# Fitting a minibinder to a putative pre-16S rRNA nuclease

How does a small helical protein hold on to a surface that mixes oily side chains with charged ones? This site on a bacterial putative pre-16S rRNA nuclease presents leucines, valines and alanines among arginines and acidic residues. Covering the nonpolar groups is favorable, but stripping water from a charge is costly unless a partner makes up for it.

The target sequence is MRWLGLDIGQKRIGVAVSDEAEMFAFPLTVIQRTSLGADVKAVLALIAEHGVAGVVVGEPLEMSGKVGAAVLRTRVFTDALRLQYGGELIFVDERFSTVEAERVLLSADTSRARRKQVVDKVAASVILQQHLERKKA

The starting binder, 80 residues long, is SLDELYEEAERLAERVPEEEREESLREVNERYAYHRREVDEAEAAGRRSSPAARRARRIARRAAEGMESIIRILQEMVDQ

This is the structural model for those sequences.
């Protein structure tokens, strides 16, 4: 079965997908956010298109450990998704993902605007890969 | 009810730290509008068949559970 990874931002949703053997996560796309309903429909379409049986979502705690609007935004989205989506859905602590290698990759790029789209779907793949590694343990 | 849960969420969103308030209110309002519409559409469809009625009850339950979850998050933001 395949998994979908989501990094839910204010303006964009980064999306990653796994292989059928659940070994590797790959960046898939970035959804430009317009409305909650449209965004949920876009994710549901990807779930159907790729035969997804599980969704993993990054939980964006602040560096302090405080809960802020980013966590609220994430849960508003997943609760809306759950109205239509009946499959497995889990959260992964983004602080747990250890994103230092990803930051090194990003620091090599001088274009901030272009990098935001790449960063979003790469972040989604990091979140998804971490979940896949836990399943193998 | 969903409307009562929304009113509670809105009151809490007005009490979160100032820098979080605008986004929190927007998220609560957007979520409520989406859930209100989906529940209403499902209930209307539910008058036509038993499977649609079962789906409508499931959607209403999930919408309420989701609002309760949002209320807990907002309460945590207020308390910290």
């Amino acid at each position: 079965m395949r998994w979908l990874g989501l990094d839910i931002g204010q303006k964009r949703i980064g999306v990653a997908v796994s292989d059928e053997a659940e070994m590797f996560a790959f960046p898939l796309t970035v959804i430009q956010r317009t409305s909650l309903g449209a965004d949920v429909k876009a994710v549901l379409a990807l779930i159907a298109e790729h035969g997804v049986a599980g969704v993993v979502v990054g939980e964006p705690l602040e560096m302090s450990g405080k809960v802020g609007a980013a966590v609220l935004r994430t849960r508003v989205f997943t609760d809306a998704l759950r109205l239509q989506y009946g499959g497995e859905l889990i959260f992964v602590d983004e602080r747990f993902s250890t994103v230092e290698a990803e930051r090194v990759l990003l620091s090599a790029d001088t274009s901030r605007a272009r990098r935001k789209q790449v960063v979003d779907k790469v972040a989604a793949s990091v979140i998804l890969q971490q979940h896949l590694e836990r399943k193998k343990a | 009810s969903l409307d009562e849960l929304y009113e509670e969420a809105e009151r809490l969103a007005e009490r979160v730290p100032e820098e979080e308030r605008e986004e929190s209110l927007r998220e609560v309002n957007e979520r409520y509008a989406y859930h209100r519409r989906e529940v209403d559409e499902a209930e209307a469809a539910g008058r036509r068949s038993s499977p649609a009625a079962r789906r409508a009850r499931r959607i209403a339950r999930r919408a309420a559970e989701g609002m309760e979850s949002i209320i807990r998050i907002l309460q945590e933001m207020v308390d910290q």

The binder meets the site mainly with its second and third helices. Each step makes one mutation in the baseline, the best design so far, and is compared with it. All structures and effects here come from a structure prediction model, and real binding may differ.

## Where the binder meets target A69 and L72

Binder S24, in helix 2, only grazes target A69 and L72. What happens with S24V, which offers them a nonpolar side chain? The mutation is expected to reduce affinity sharply. The model can no longer place the binder with confidence, so there are no new contacts to read. Valine's branched shape may be awkward in this spot.

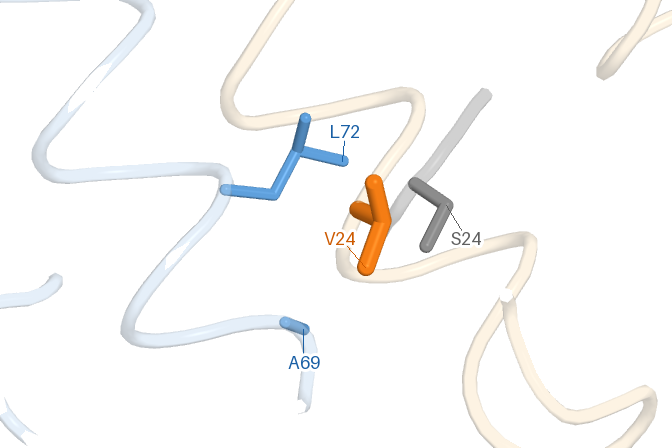
S24V laid onto the earlier pose beside target A69 and L72, with the old side chain gray, the new one orange and target residues blue. These views use one predicted model apiece and draw its polar contacts as dashes; the text goes by what most predictions agree on, which may be fewer bonds.

How does S24Q fare, putting a longer polar side chain where serine brushes A69 and L72? A large reduction in affinity is again expected, and no reliable pose emerges. Valine and glutamine differ in polarity but both are larger than serine, which suggests a shortage of room.

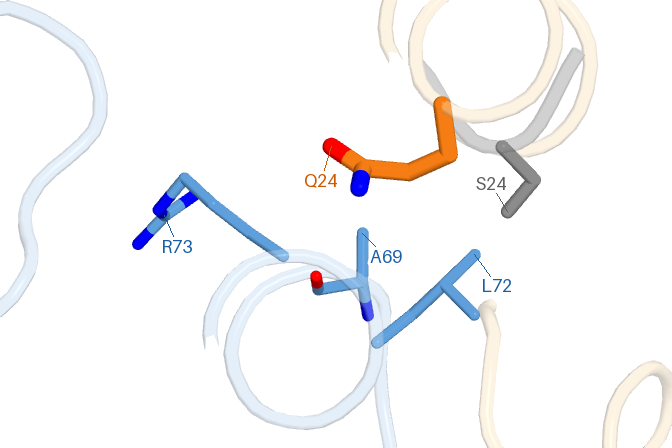
S24Q laid onto the earlier pose, with target A69, L72 and R73.

Across in helix 3, binder I73 rests against target L72 and R75. What does an aromatic ring, I73F, do here? It is expected to reduce affinity greatly, and the binder's placement becomes uncertain. Phenylalanine is hydrophobic like isoleucine, but its broad, rigid ring may not fit the same space.

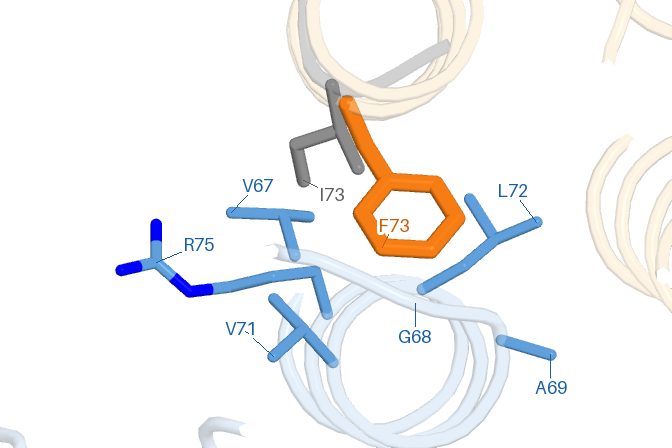
I73F laid onto the earlier pose, with target residues including V67, V71, L72 and R75.

## The edge of the site, near target L36 and Q10

Binder E30 lies against target L36 and hydrogen-bonds to its backbone. What follows from E30Y? Predicted affinity falls steeply. The tyrosine contacts both S35 and L36 of the target and bonds to their backbone, and binder R31 gains a backbone bond to target V76. Farther along, however, binder H35 and E38 leave target L83, and binder R55 loses its hydrogen bond to target Q84. A richer local fit evidently need not mean a better interface.

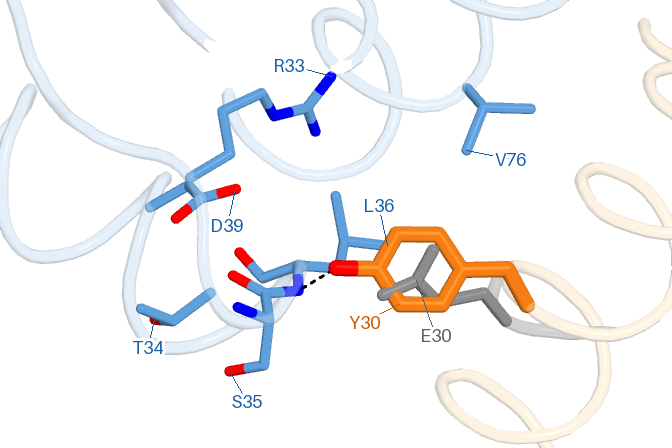
E30Y with nearby target residues, including S35, L36 and V76.

Now reverse the charge of that glutamate beside L36: what does E30R bring? Affinity is expected to stay about the same, and the baseline keeps E30. Arginine still leans on L36, but lacks the backbone bond and sits near the like charge of target R33. Binder E20 and M77 gain packing on target A69, while the same L83 and Q84 contacts vanish as with tyrosine. Those losses alone therefore cannot explain the tyrosine result.

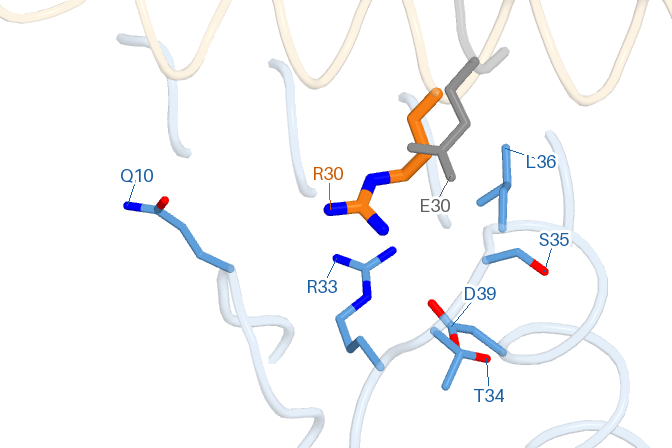
E30R with nearby target residues, including R33, S35 and L36.

Binder E23 hydrogen-bonds to target Q10, touches A69 and forms a salt bridge with R73. What if E23D keeps the charge on a side chain one carbon shorter? The expected loss of affinity is large. Aspartate only skims Q10 and A69, and the salt bridge is gone. Binder R55 and R62 also lose their hydrogen bonds to the target, and binder L74 leaves target L72. The acid probably needs glutamate's reach to meet its partners.

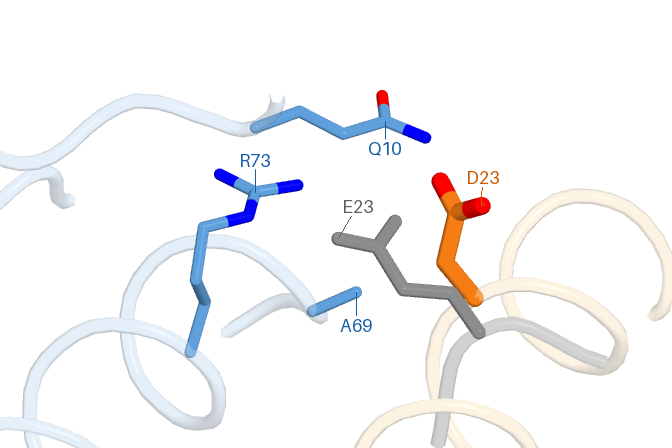
E23D with target Q10, A69 and R73.

Return to binder E30, with its packing and backbone bond at target L36. How does leucine against leucine, E30L, work out? It is expected to reduce affinity substantially. The new side chain hardly meets L36, and although binder Y34 gains a hydrogen bond to target Q84, binder R55 and R62 lose theirs. With arginine tolerated and tyrosine and leucine disfavored, this edge position seems to prefer a long, flexible, charged side chain.

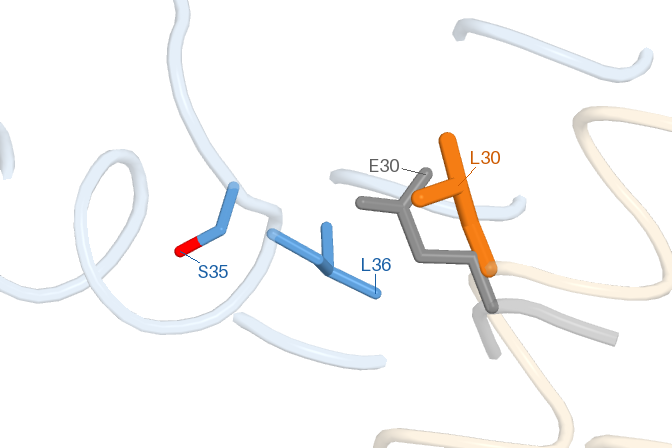
E30L with target S35 and L36.

## Helix 3 against target L72

Binder I73 sits on target L72 and R75. What is the effect of I73M, which is similar in size but unbranched and flexible? Here the model expects a much lower affinity. Methionine keeps both partners and reaches target V71 too, but binder E38 leaves target L83, and binder R55 and R62 lose their bonds to target Q84 and R82. Like phenylalanine, it extends farther than isoleucine and may disturb how the helix sits.

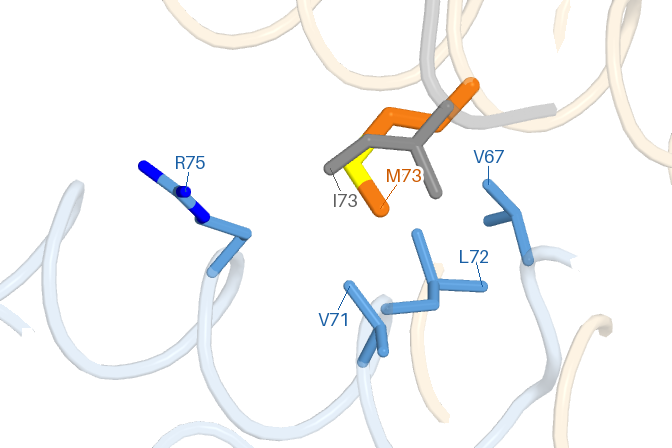
I73M with target V67, V71, L72 and R75.

Its neighbor, binder L74, also lies against target L72. What comes of the smaller, more polar L74T? A severe reduction in affinity is expected, with no dependable pose to inspect. Threonine offers less nonpolar surface and is a poorer helix former, so either the contact or the binder's own fold could suffer.

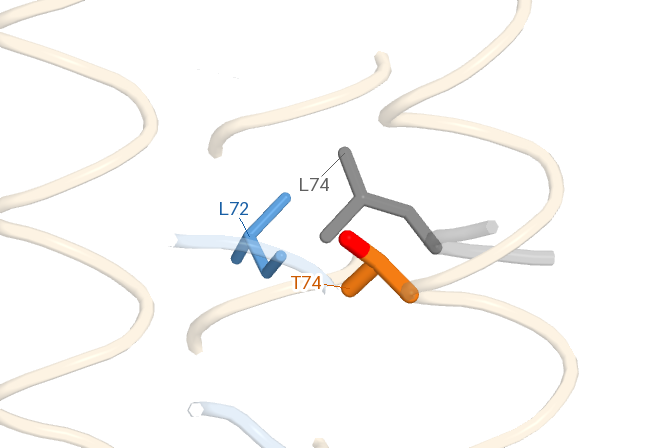
L74T with target L72.

## Helix 2 against target A80 and L83

Binder Y34 spans target L36, G37, A80 and L83. What happens when Y34Q trades the ring for an amide? The mutation is expected to reduce affinity. Glutamine makes only glancing contact with L36 and A80. Binder E30 also lets go of L36 and binder H35 of L83, though binder E20 gains packing on target A69. The broad ring probably bridges these nonpolar patches in a way that a slim polar chain cannot.

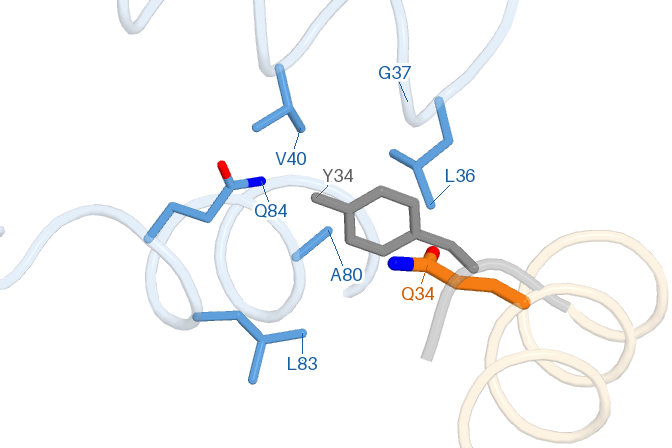
Y34Q with target residues including L36, G37, A80 and L83.

Next door, binder H35 rests on target A80 and L83. How does H35M compare? It is expected to enhance affinity, and it joins the baseline. Methionine keeps both contacts and adds packing against target D79, even as binder Y34 leaves L83 and binder R55 loses its bond to target Q84. A pliable nonpolar chain likely suits this mostly oily patch better than a polar ring does.

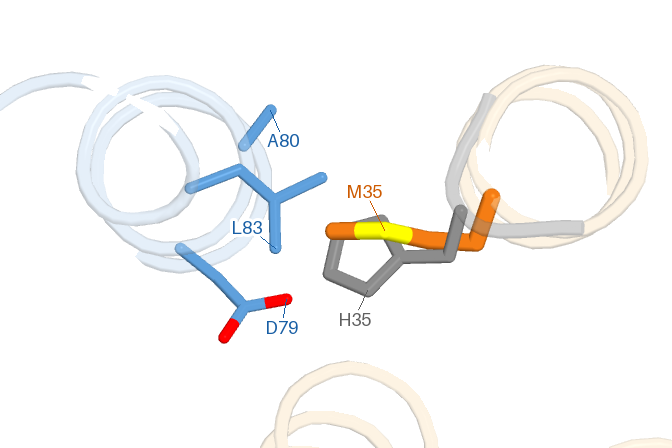
H35M with target D79, A80 and L83.

## Around target R73, R75 and V76

Binder E27 lies along target L72 and R73. What does the charge reversal E27R do on the H35M baseline? Expected affinity drops by a wide margin. The binder shifts to a different pose, in which the arginine has no lasting target contact. Binder E30 loses its bond to target L36, and binder L74 leaves L72. Repulsion from target R73 is a plausible cause, even though the glutamate had no salt bridge with it.

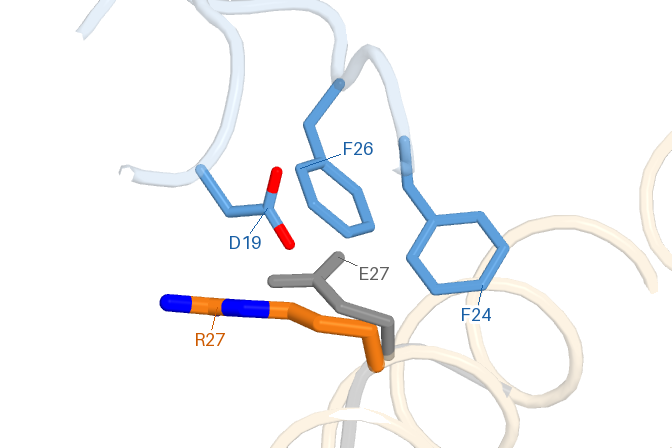
E27R with the old binder laid onto the new pose, showing target D19, F24 and F26.

What about I73V, which takes one carbon from the binder isoleucine that touches target L72 and R75? Little change in affinity is expected, so I73 stays. Valine keeps L72 and gives up R75, making the latter contact look dispensable. Taken with phenylalanine and methionine, this suggests that the position favors a compact side chain branched close to the backbone.

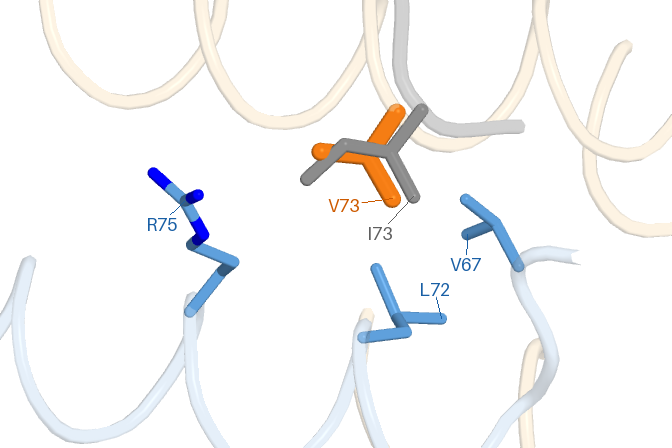
I73V with target V67, L72 and R75.

In the current baseline, binder R31 lies over target V76 and forms a salt bridge with D79. What is the result of cutting it back with R31A? The model expects enhanced affinity, and the baseline now carries H35M+R31A. Alanine still touches V76, though the salt bridge is gone. Binder Y34 regains target L83, and binder E38 and R55 hydrogen-bond to target Q84, while binder M35 leaves L83 and binder E23 stops packing on target Q10. The small, helix-favoring residue may let helix 2 settle more comfortably, outweighing the lost ion pair.

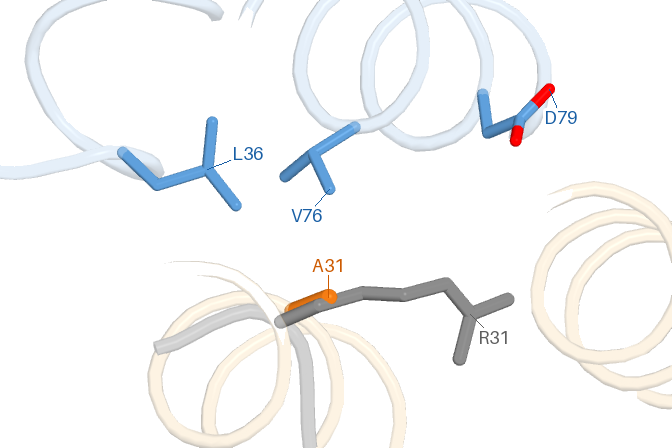
R31A with target L36, V76 and D79.

## The rim of the interface

Near the end of helix 3, binder E76 touches V67 in a target loop. Does its charge matter, as tested by E76R? The expected affinity is essentially unchanged, and E76 remains. Arginine rests on V67 just as glutamate does. The contact probably uses the nonpolar stem that both side chains share.

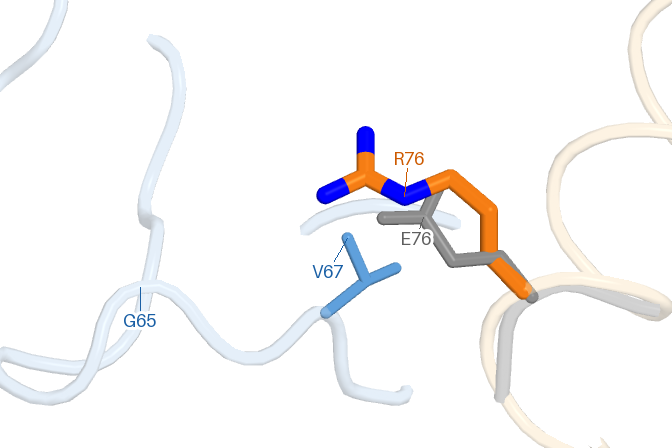
E76R with target G65 and V67.

Binder R62 lies on target L83 and hydrogen-bonds to the backbone of R82. Where does R62L leave the design? Affinity is expected to hold roughly level, and the mutation is not adopted. Leucine keeps the L83 contact but cannot make the hydrogen bond. That bond may be worth little at an exposed rim, where water competes for it.

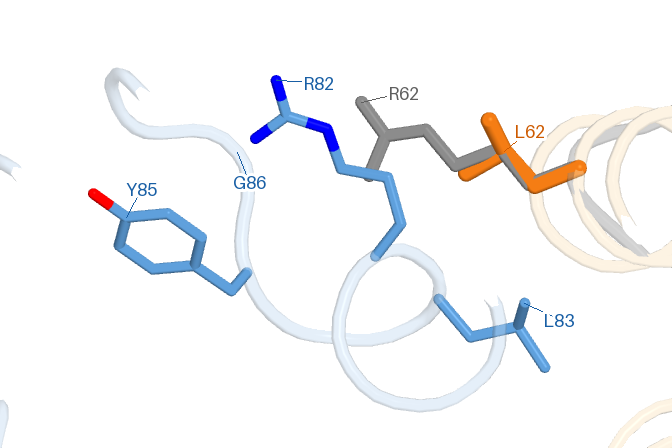
R62L with target R82, L83, Y85 and G86.

Binder E20 touches target G68, bonds to the backbone of A69 and sits near the like charge of target E62. What does shortening it with E20D do? No appreciable change in affinity is expected, so the baseline keeps E20. Aspartate lies against G68 and A69 without the hydrogen bond and is still close to E62, while binder E23 regains packing on target Q10. These small exchanges may cancel out.

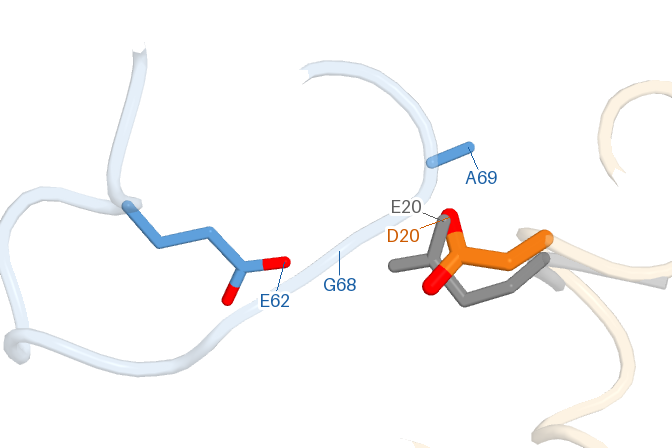
E20D with target E62, G68 and A69.

Binder S50, at the start of helix 3, has no persistent contact with the target. How does the rigid proline of S50P affect things? Predicted affinity stays about where it was, and serine is retained. Proline makes no lasting target contact either. It is often tolerated at the beginning of a helix, which may explain the indifference.

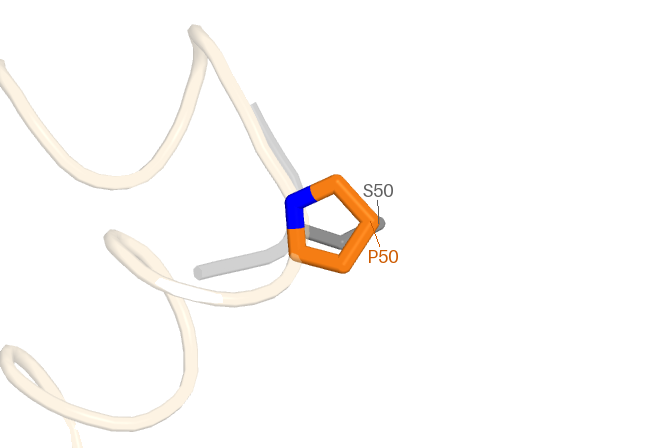
S50P, with no target residue near enough to be drawn.

Binder S69 hydrogen-bonds to target D79. What changes with the larger amide of S69N? The expected affinity is similar, and S69 stays in place. Asparagine keeps the bond and adds some packing on D79. Either side chain can apparently serve as the donor, and the extra contact brings no clear benefit.

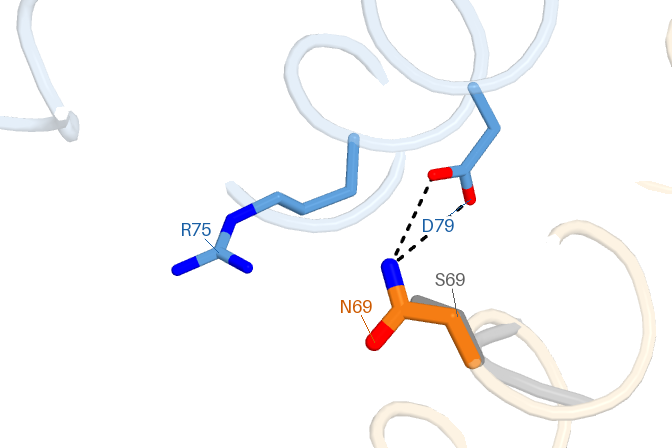
S69N with target R75 and D79.

## What this target wants from a binder

The best design carries H35M+R31A. It has a confidently modelled interface and is expected to bind much more tightly than the starting design.

Its sequence is SLDELYEEAERLAERVPEEEREESLREVNEAYAYMRREVDEAEAAGRRSSPAARRARRIARRAAEGMESIIRILQEMVDQ

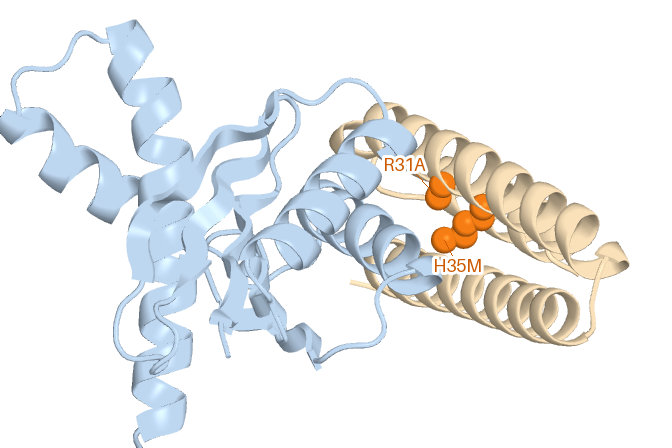
The final complex, with the target pale blue, the binder pale orange and the side chains that differ from the start shown as orange spheres.

The predictions favor a well-fitted nonpolar center. On binder helix 2, that means a broad ring at position 34 to span target L36, G37, A80 and L83, methionine at 35 beside target D79, and a small alanine at 31 over target V76. On helix 3, they favor a compact branched residue at 73, isoleucine or valine, against target L72. Leucine is preferred to threonine at binder position 74, although it makes no steady target contact in the final model.

Around that center, the predictions favor glutamate at binder position 23, long enough to reach target Q10 and R73, and glutamate over arginine at 27, beside the same R73. Binder position 24 appears to need a small side chain, and position 30 a long charged one of either sign. Positions 20, 50, 62, 69 and 76 each tolerate the one alternative tried.

The changes to avoid, by these predictions, are added bulk at binder position 24, longer side chains at 73, tyrosine or leucine at 30, a shorter acid at 23, a positive charge at 27 and loss of the ring at 34. Judge each mutation across the whole interface: here a design can gain local contacts and lose predicted affinity, or give up a salt bridge and gain it.